# Fitting a nanobody to a putative Klebsiella pilin chaperone

The target, a putative pilin chaperone from Klebsiella (possibly a single domain): MAAEKIAAEKALSWALAPTGNGLRVSNASARYITIDSITLNGQKHAAGMVAPFSSLEIAPKGVALRTLPAKFSFTTINDYGAVVNHNYPQ

The starting nanobody: EVQLQESGGGLVQAGGSLRLSCAASGSGFIGAPMGWYRQAPGKQREVVAVINEDGVTGYVDSVKGRFTISRDNAKNTVYLQMNSLKPEDTAVYYCNVLQAVDSDADEWGKGTLVTVSS

Predicted complex (target, then binder):
């Protein structure tokens, strides 16, 4: 469990989406990483699977982001189906 | 304006080695996850290797063990050491920030041609 959480934290990178309407998460690993949700200002937003060696743009409904939030939390689903909590910055 | 300059390509015999460099100018690439991509004639551009801001690397299976990606953040430069080259590695190689699966960046460099003869 600890090793799997560390791998996700190390493999994922977060930035403001180039469109200016959300977040971009990038996955440097050879495995799919499933992001269950992100929590921004106390509100949960759905995310998705981030393909190997790829990025995903997350456009939270009703939220326009002008800058990358200083901190937020997110959850991943590990290979056993368990929800794992993470914090940004990592 | 962000600019990408790939270099180091050339003609090499199978089994040989090349080292590619990617110099990025502009503020958009400092500390970003970066990737090397390649495009063979008539095929889509595909990711080959990635490196994130913390130095975590990833490789597609076809190059794992033969290619090594690295970065020098002080120089805003990314490298690809290619060993044990095969004719199927022949392509134009590009660097960029890590891309989404179904999208393509508007800004690509000219790339650097790698030709591996049998």
């Amino acid at each position: 469990m600890a090793a799997e959480k560390i791998a996700a934290e190390k493999a994922l990178s977060w930035a403001l989406a180039p469109t200016g309407n959300g977040l971009r998460v990038s996955n440097a690993s050879a495995r799919y990483i499933t992001i269950d949700s992100i929590t921004l200002n106390g509100q949960k937003h759905a995310a998705g699977m981030v393909a190997p060696f790829s990025s995903l743009e997350i456009a939270p409904k009703g939220v326009a982001l002008r800058t990358l939030p200083a901190k937020f939390s997110f959850t991943t689903i590990n290979d056993y189906g368990a929800v794992v909590n993470h914090n940004y910055p990592q | 304006e962000v600019q990408l300059q790939e270099s180091g390509g050339g003609l090499v015999q199978a089994g040989g080695s090349l080292r590619l460099s990617c110099a990025a100018s502009g503020s958009g690439f400092i500390g970003a996850p970066m990737g090397w991509y390649r495009q063979a004639p008539g095929k889509q551009r595909e990711v080959v290797a990635v490196i994130n801001e913390d130095g975590v690397t990833g490789y597609v299976d076809s190059v794992k063990g033969r290619f090594t990606i690295s970065r020098d953040n002080a120089k805003n430069t990314v490298y690809l050491q290619m060993n044990s080259l095969k004719p199927e590695d022949t392509a134009v190689y590009y660097c960029n920030v890590l891309q989404a699966v179904d999208s393509d960046a508007d800004e690509w460099g000219k790339g650097t041609l790698v030709t591996v003869s049998s």

The starting site spans target strands bearing S13, R24, S26 and F53 to S55, together with loop residue A28 and helical K10. The binder's CDR1 and CDR2 lie near target S13 and A28, its V47, V50, V60 and L98 gather around target F53, and its CDR3 backbone pairs with target S55.

Every structure here is predicted, and each verdict on binding is computed from those structures, not measured. Numbering is sequential along each chain and follows no antibody scheme, and residues belong to the binder unless marked as the target's. Each mutant is built on and compared with the reference, the best design so far.

## The CDR3 backbone and the CDR2 flank

Problem 1. T57 in CDR2 grazes target A28, while Q99 and A100 in CDR3 hydrogen-bond through their backbones to target S55. How does T57→K + Q99→T + A100→Q fare?

Solution. It ranks worse than the start, and the binder cannot be placed reliably. Side chains can alter a loop's shape even where the backbone makes the bonds, but no single replacement can be blamed.

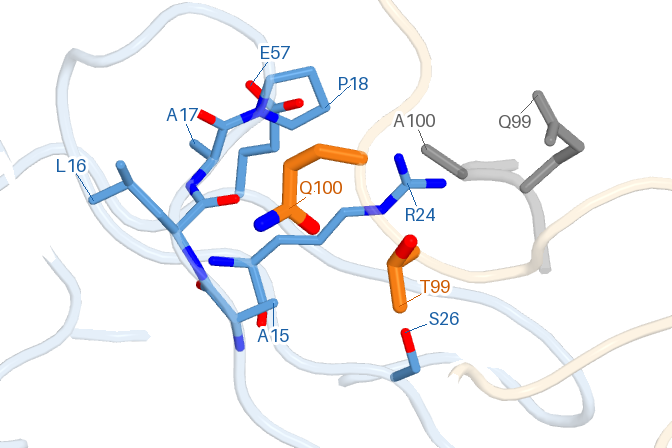
Q99→T + A100→Q overlaid on the reference pose near target P18, R24 and S26, with old side chains gray, new ones orange and target residues blue. In every panel, a dashed line is a polar contact in that particular model; some don't hold up in repeat predictions, and the text doesn't count them.

Problem 2. P33 in CDR1 rests against target S13 and S26, G58 in CDR2 skims target A28 and F53, and Q99 pairs with target S55. What follows from P33→E + G58→A + Q99→Y?

Solution. Computed binding goes down, and the pose is uncertain. One possible cost is burying a charged glutamate where the compact proline sits.

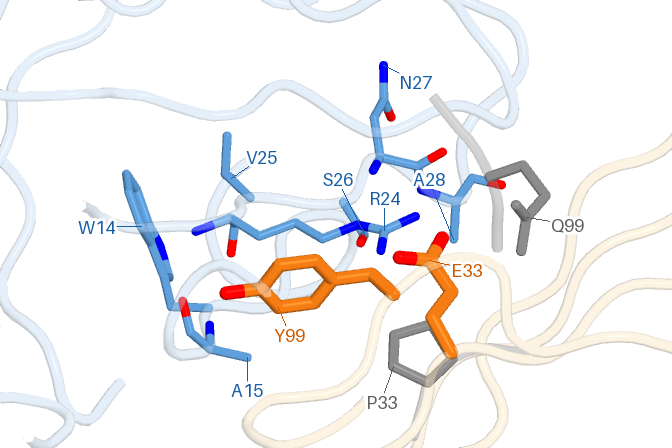
Q99→Y + P33→E overlaid on the reference pose near target R24, S26 and A28.

Problem 3. T57 and Y59 in CDR2 lightly contact target A28 and F53, respectively, and Q99 bonds to the target S55 backbone. Where does T57→L + Y59→W + Q99→N rank?

Solution. The calculation disfavors it and gives no dependable pose. Extra bulk in CDR2 or the loss of glutamine could be responsible.

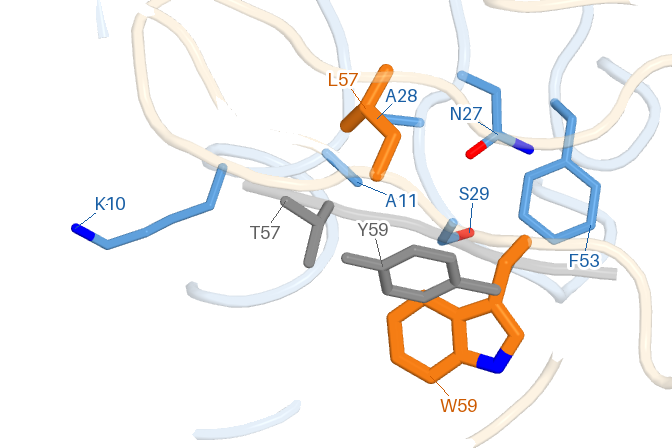
T57→L + Y59→W overlaid on the reference pose near target A28 and F53.

Problem 4. P33 meets target S13 and S26, G58 skims target A28 and F53, Q99 pairs with target S55, and V101 in CDR3 brushes target A51, S54 and S55. What does P33→L + G58→E + Q99→F + V101→I do?

Solution. This mutant ranks worse, with no trustworthy placement, so the start remains the reference. Every mutant so far replaces Q99, which suggests that glutamine supports the backbone pairing, although it never changes alone.

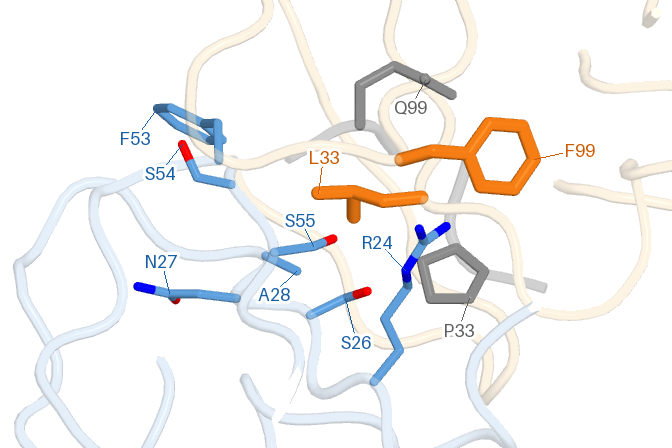
P33→L + Q99→F beside target R24, S26, F53 and S55.

## Around target S13, S26 and A28

Problem 5. N52 in CDR2 hydrogen-bonds to the target K10 backbone and leans on target A28, while Y59 grazes target F53. How does N52→L + Y59→L compare?

Solution. It ranks better and becomes the reference. L52 gives up the hydrogen bond but settles against target S13, S26 and A28, while L59 stays marginal. P33 gains contact with target R24 and V101 with target A51, though L98 loses its backbone bond to target R24. Leucine at 52 plausibly covers these small side chains without the cost of burying a polar amide.

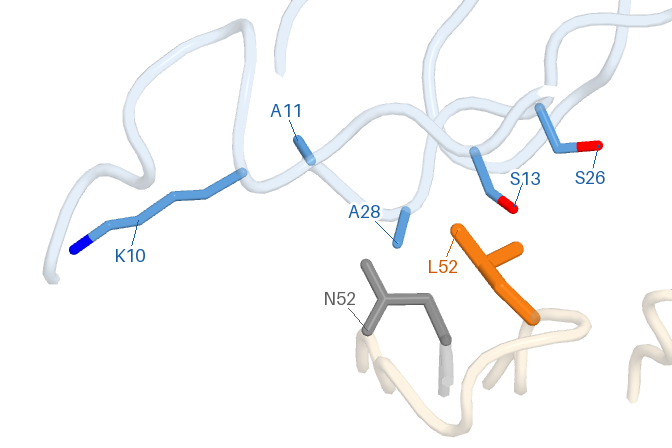
N52→L among target K10, S13, S26 and A28.

Problem 6. P33 now lies against target R24, and G58 still skims target A28 and F53. What is the effect of P33→D + G58→M?

Solution. Computed binding goes down sharply, and no clear pose emerges. A nearby arginine does not guarantee that an acid will help: aspartate may be poorly solvated here, or methionine may overfill the glycine's space.

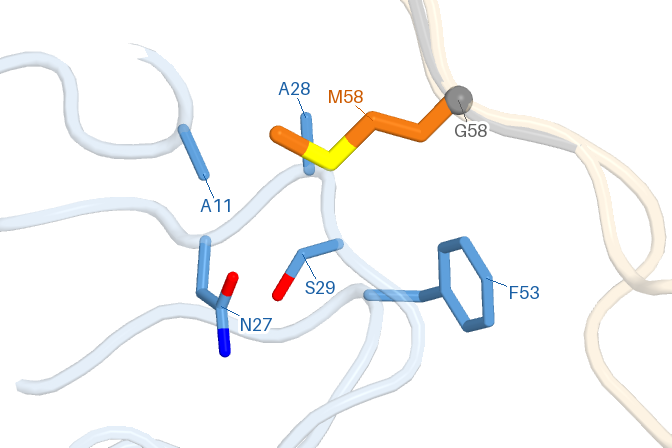
G58→M overlaid on the reference pose near target A28, S29 and F53.

Problem 7. V50 in CDR2 contacts target A28 and F53, and L52 covers target S13, S26 and A28. T57 grazes target A28, and A100 grazes target S55. How does V50→L + L52→M + T57→V + A100→V fare?

Solution. It ranks far worse and has no reliable pose. The replacements look conservative, but longer side chains at 50 and 52 may crowd an already close fit.

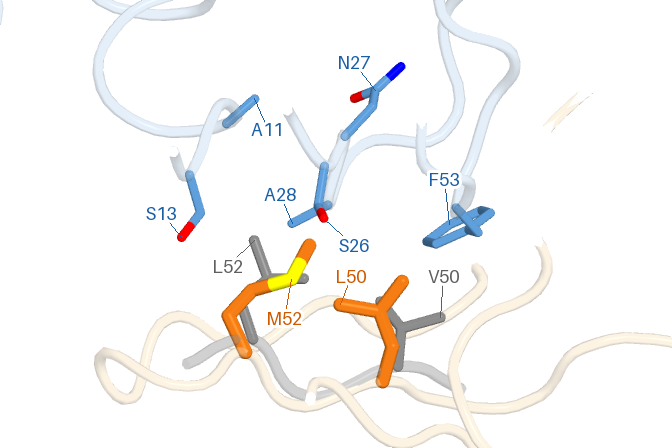
L52→M + V50→L beside target S13, A28 and F53.

Problem 8. A32 in CDR1 just reaches target R24, and V50 sits against target A28 and F53. What happens with A32→D + V50→T?

Solution. The pair is strongly disfavored by the calculation, and the binder's position is unresolved. Threonine has nearly valine's shape, so its hydroxyl may be unwelcome in this nonpolar patch. The new charge at 32 could also be responsible.

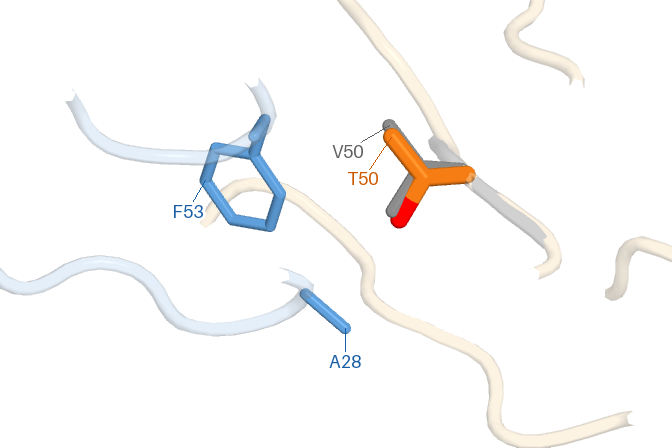
V50→T beside target A28 and F53.

Problem 9. E53 in CDR2 hydrogen-bonds to target S13, while T57 and L59 brush target A28 and F53, respectively. V101 contacts target A51 and pairs with the target S55 backbone. Where does E53→P + T57→S + L59→Y + V101→I rank?

Solution. It ranks about level, and the reference stays. P53 only grazes target S13, S57 brushes target I6 and A28, and I101 keeps target A51 but loses the backbone bond. L98 regains its bond to target R24 as P33 loses that contact. Y59 remains marginal, and its return without net cost hints that L52 mattered more in mutant 5.

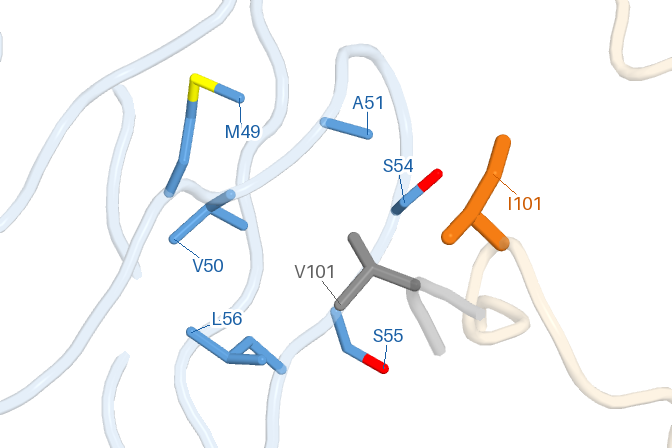
V101→I beside target A51, S54 and S55.

Problem 10. P33 rests on target R24, T57 grazes target A28, A100 grazes target S55, and S103 in CDR3 has no persistent partner. What does P33→A + T57→S + A100→G + S103→D do?

Solution. Computed binding goes up, and all four replacements carry forward. A33 sits lightly by target S13 and S26, S57 by target A28, and D103 by target R24 and S55. The G100 and L98 backbones now bond to target S55, and L52 reaches target L12, while V101 loses its hold on target A51 and S55. Glycine may let CDR3 align with the strand, and aspartate may complement the arginine, but neither effect is isolated.

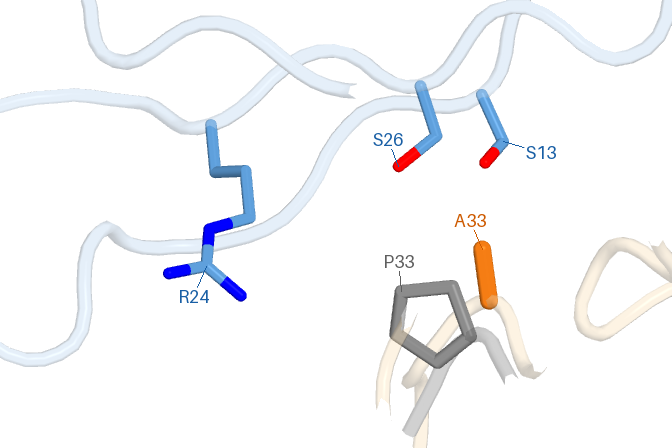
P33→A beside target S13, R24 and S26.

Problem 11. A33 skims target S13 and S26, and L52 covers both along with target L12 and A28. How does A33→Y + L52→Y compare?

Solution. The mutant ranks far worse and lacks a credible pose. Two large rings directed at the same patch probably exceed the available room.

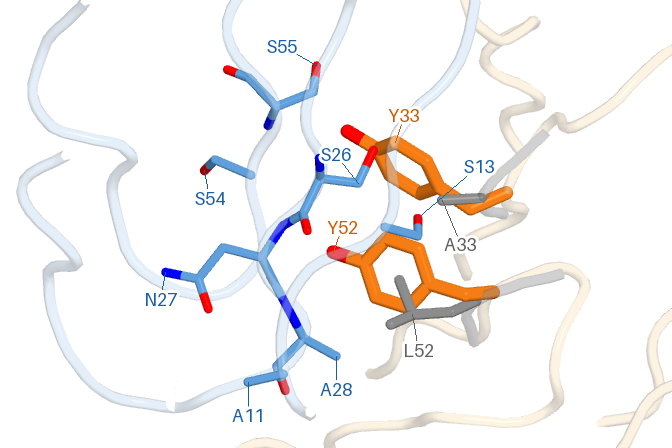
L52→Y + A33→Y overlaid on the reference pose near target S13, S26 and A28.

Problem 12. L52 covers target L12, S13, S26 and A28. L98 in CDR3 nestles against target S26, F53 and S54, with a backbone bond to target S55. What follows from L52→F + L98→T?

Solution. Computed binding goes down steeply. The pose shifts, with F52 against target S26 to A28 and S13, and T98 making no lasting contact. V60 leaves target F53, and the bonds from Q99 to target S55 and E53 to target S13 disappear. New contacts (D54 with target S13, Q99 with target R24, V101 with target S55) do not compensate. Threonine may remove a hydrophobic anchor, the larger ring may displace the binder, or both.

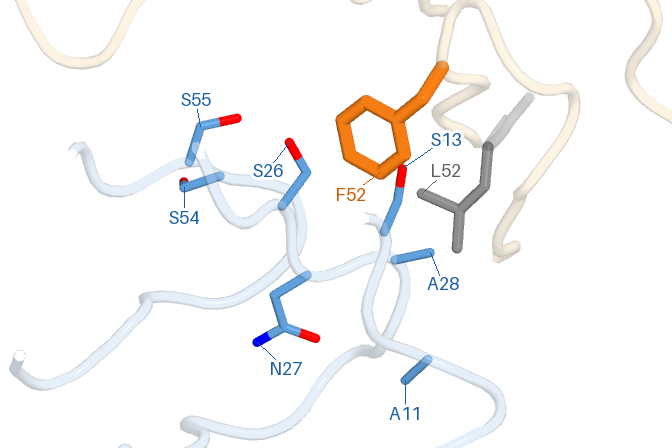
L52→F beside target S13, S26, N27 and A28.

## The rim of the site

Problem 13. A32 in CDR1 and A105 in CDR3 currently have no stable partners, and E53 hydrogen-bonds to target S13. How does A32→Y + E53→P + A105→S fare?

Solution. It is favored by the calculation and becomes the reference. Y32 lies against target A15 and P18 and hydrogen-bonds to the target L16 backbone. P53 rests on target S13, S105 stays unengaged, and L52 loses contact with target S26. Tyrosine is the likeliest contributor, since it extends the interface with both a ring and a hydroxyl, and P53 earlier appeared in a neutral mutant.

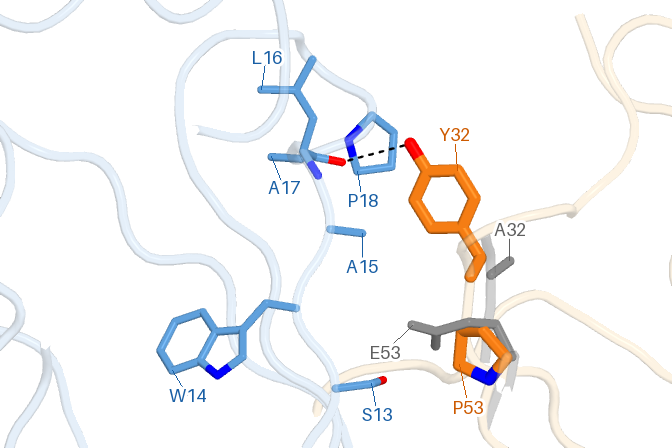
A32→Y + E53→P beside target S13, A15, L16 and P18.

Problem 14. Neither D54 in CDR2 nor D102 in CDR3 touches the target consistently. What is the effect of D54→N + D102→G?

Solution. The mutant ranks better, and both replacements are kept. Neither new residue engages the target, yet V56 now contacts target A3 and I6, and S57 pairs with the target M1 backbone. Reduced negative charge or altered loop flexibility might act indirectly, but the contacts do not show how.

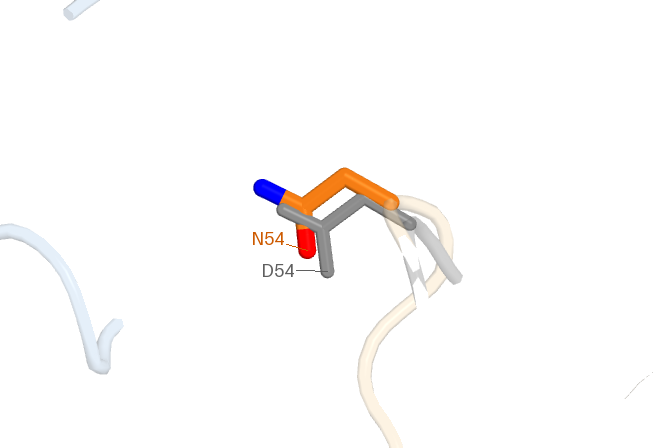
D54→N, with no target residue close enough to draw.

Problem 15. V56 in CDR2 leans on target A3 and I6, and the G100 backbone bonds to target S55. Where does V56→A + G100→F rank?

Solution. It ranks worse. F100 keeps the bond and adds packing against target R24, S55 and E57, but A56 merely brushes target K10. S57 loses its backbone bonds to target M1 and A3, and framework K64 loses its salt bridge to target E4. Valine's branched side chain may hold the target's N-terminal segment in place, though an effect of F100 cannot be excluded.

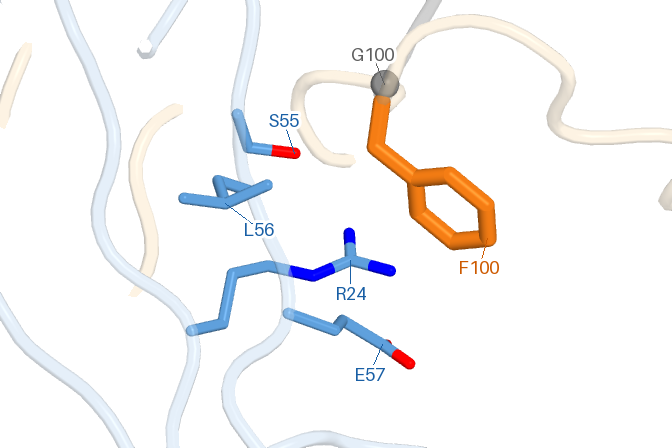
G100→F beside target R24, S55 and E57.

## Around target F53 and R24

Problem 16. Y32 engages target A15, L16 and P18. V50 presses against target A28 and F53, G58 skims both, and L59 grazes the latter. What happens with Y32→L + V50→Q + G58→R + L59→F?

Solution. The calculation strongly disfavors it and yields no reliable pose. Leucine cannot supply tyrosine's hydroxyl, and glutamine and arginine bring polar bulk to a nonpolar patch. Any of these could contribute.

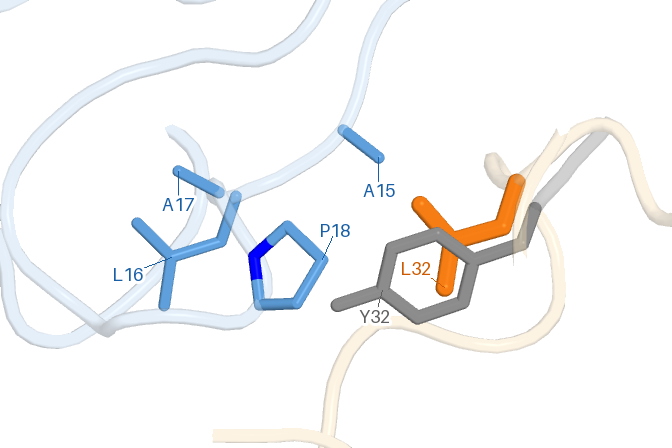
Y32→L beside target A15, L16, A17 and P18.

Problem 17. In CDR3, V97 just reaches target R24, and D106 has no regular partner. How does V97→I + D106→G compare?

Solution. Computed binding is essentially unchanged, so the reference stays. I97 remains marginal to target R24 and G106 is unengaged, consistent with minor roles at the interface. Removing an acid does not always help.

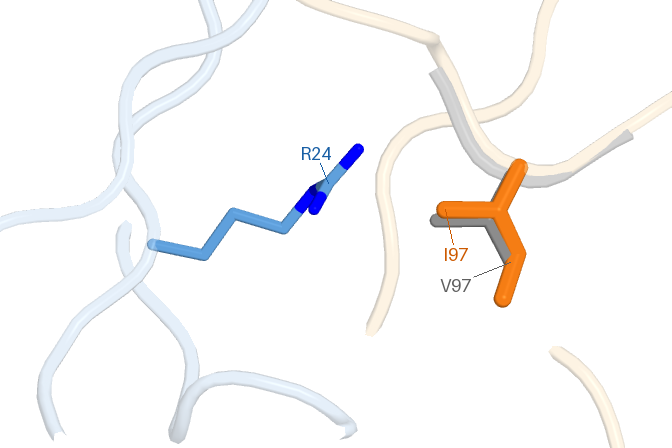
V97→I beside target R24.

Problem 18. V50 contacts target A28 and F53, and S57 pairs with the backbones of target M1 and A3. L98 lies against target S26, F53 and S54, with backbone bonds to target R24 and S55. What does V50→A + S57→I + L98→F do?

Solution. It ranks far worse, and the pose is uncertain. Shrinking one side chain beside target F53 while enlarging another probably spoils the fit, and isoleucine may disturb the backbone pairing at 57.

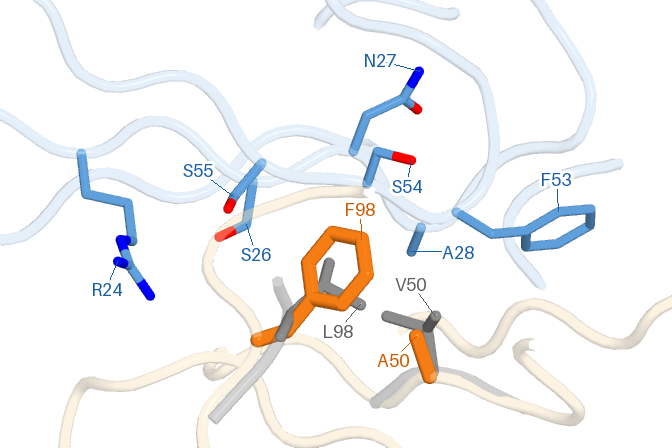
L98→F + V50→A overlaid on the reference pose near target S26, A28 and F53.

## The whole interface

Mutant 14 is the best design overall, ranking far better than the start with a confidently predicted interface. It carries A32→Y + P33→A + N52→L + E53→P + D54→N + T57→S + Y59→L + A100→G + D102→G + S103→D + A105→S.

Its sequence: EVQLQESGGGLVQAGGSLRLSCAASGSGFIGYAMGWYRQAPGKQREVVAVILPNGVSGLVDSVKGRFTISRDNAKNTVYLQMNSLKPEDTAVYYCNVLQGVGDDSDEWGKGTLVTVSS

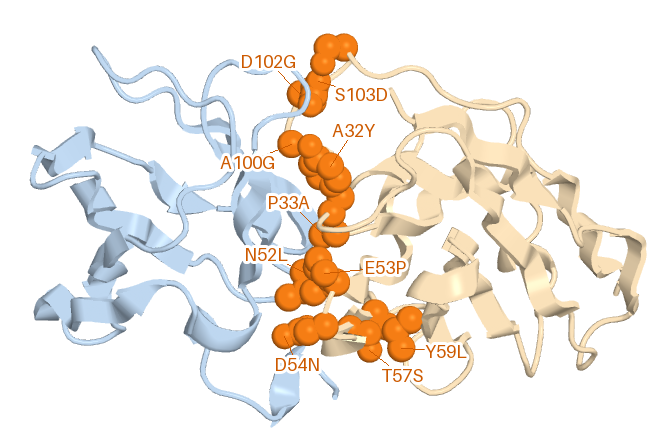
The final complex, with the target pale blue, the binder pale orange and side chains that differ from the start as orange spheres.

Because replacements always come in groups, the preferences at single positions are inferences. The predictions favor a center of medium-sized aliphatic side chains: V47, V50, V60 and L98 around target F53, and L52 against target A11 to S13 and A28. Beside these, they favor a small residue at 33 and accept proline at 53.

Around that center, the predictions favor backbone bonds from L98, Q99 and a flexible G100 to target S55, and a tyrosine at 32 reaching target A15, L16 and P18. A branched V56 and the backbone of a small S57 engage the target's N-terminal segment. Charged residues suit the edges, where D103 forms a modelled salt bridge with target R24 and K64 forms one with target E4.

The changes to avoid are those recurring in disfavored mutants: acidic or bulky residues at 33, aromatic rings at 52, and replacements of V50, G58, L98 or Q99.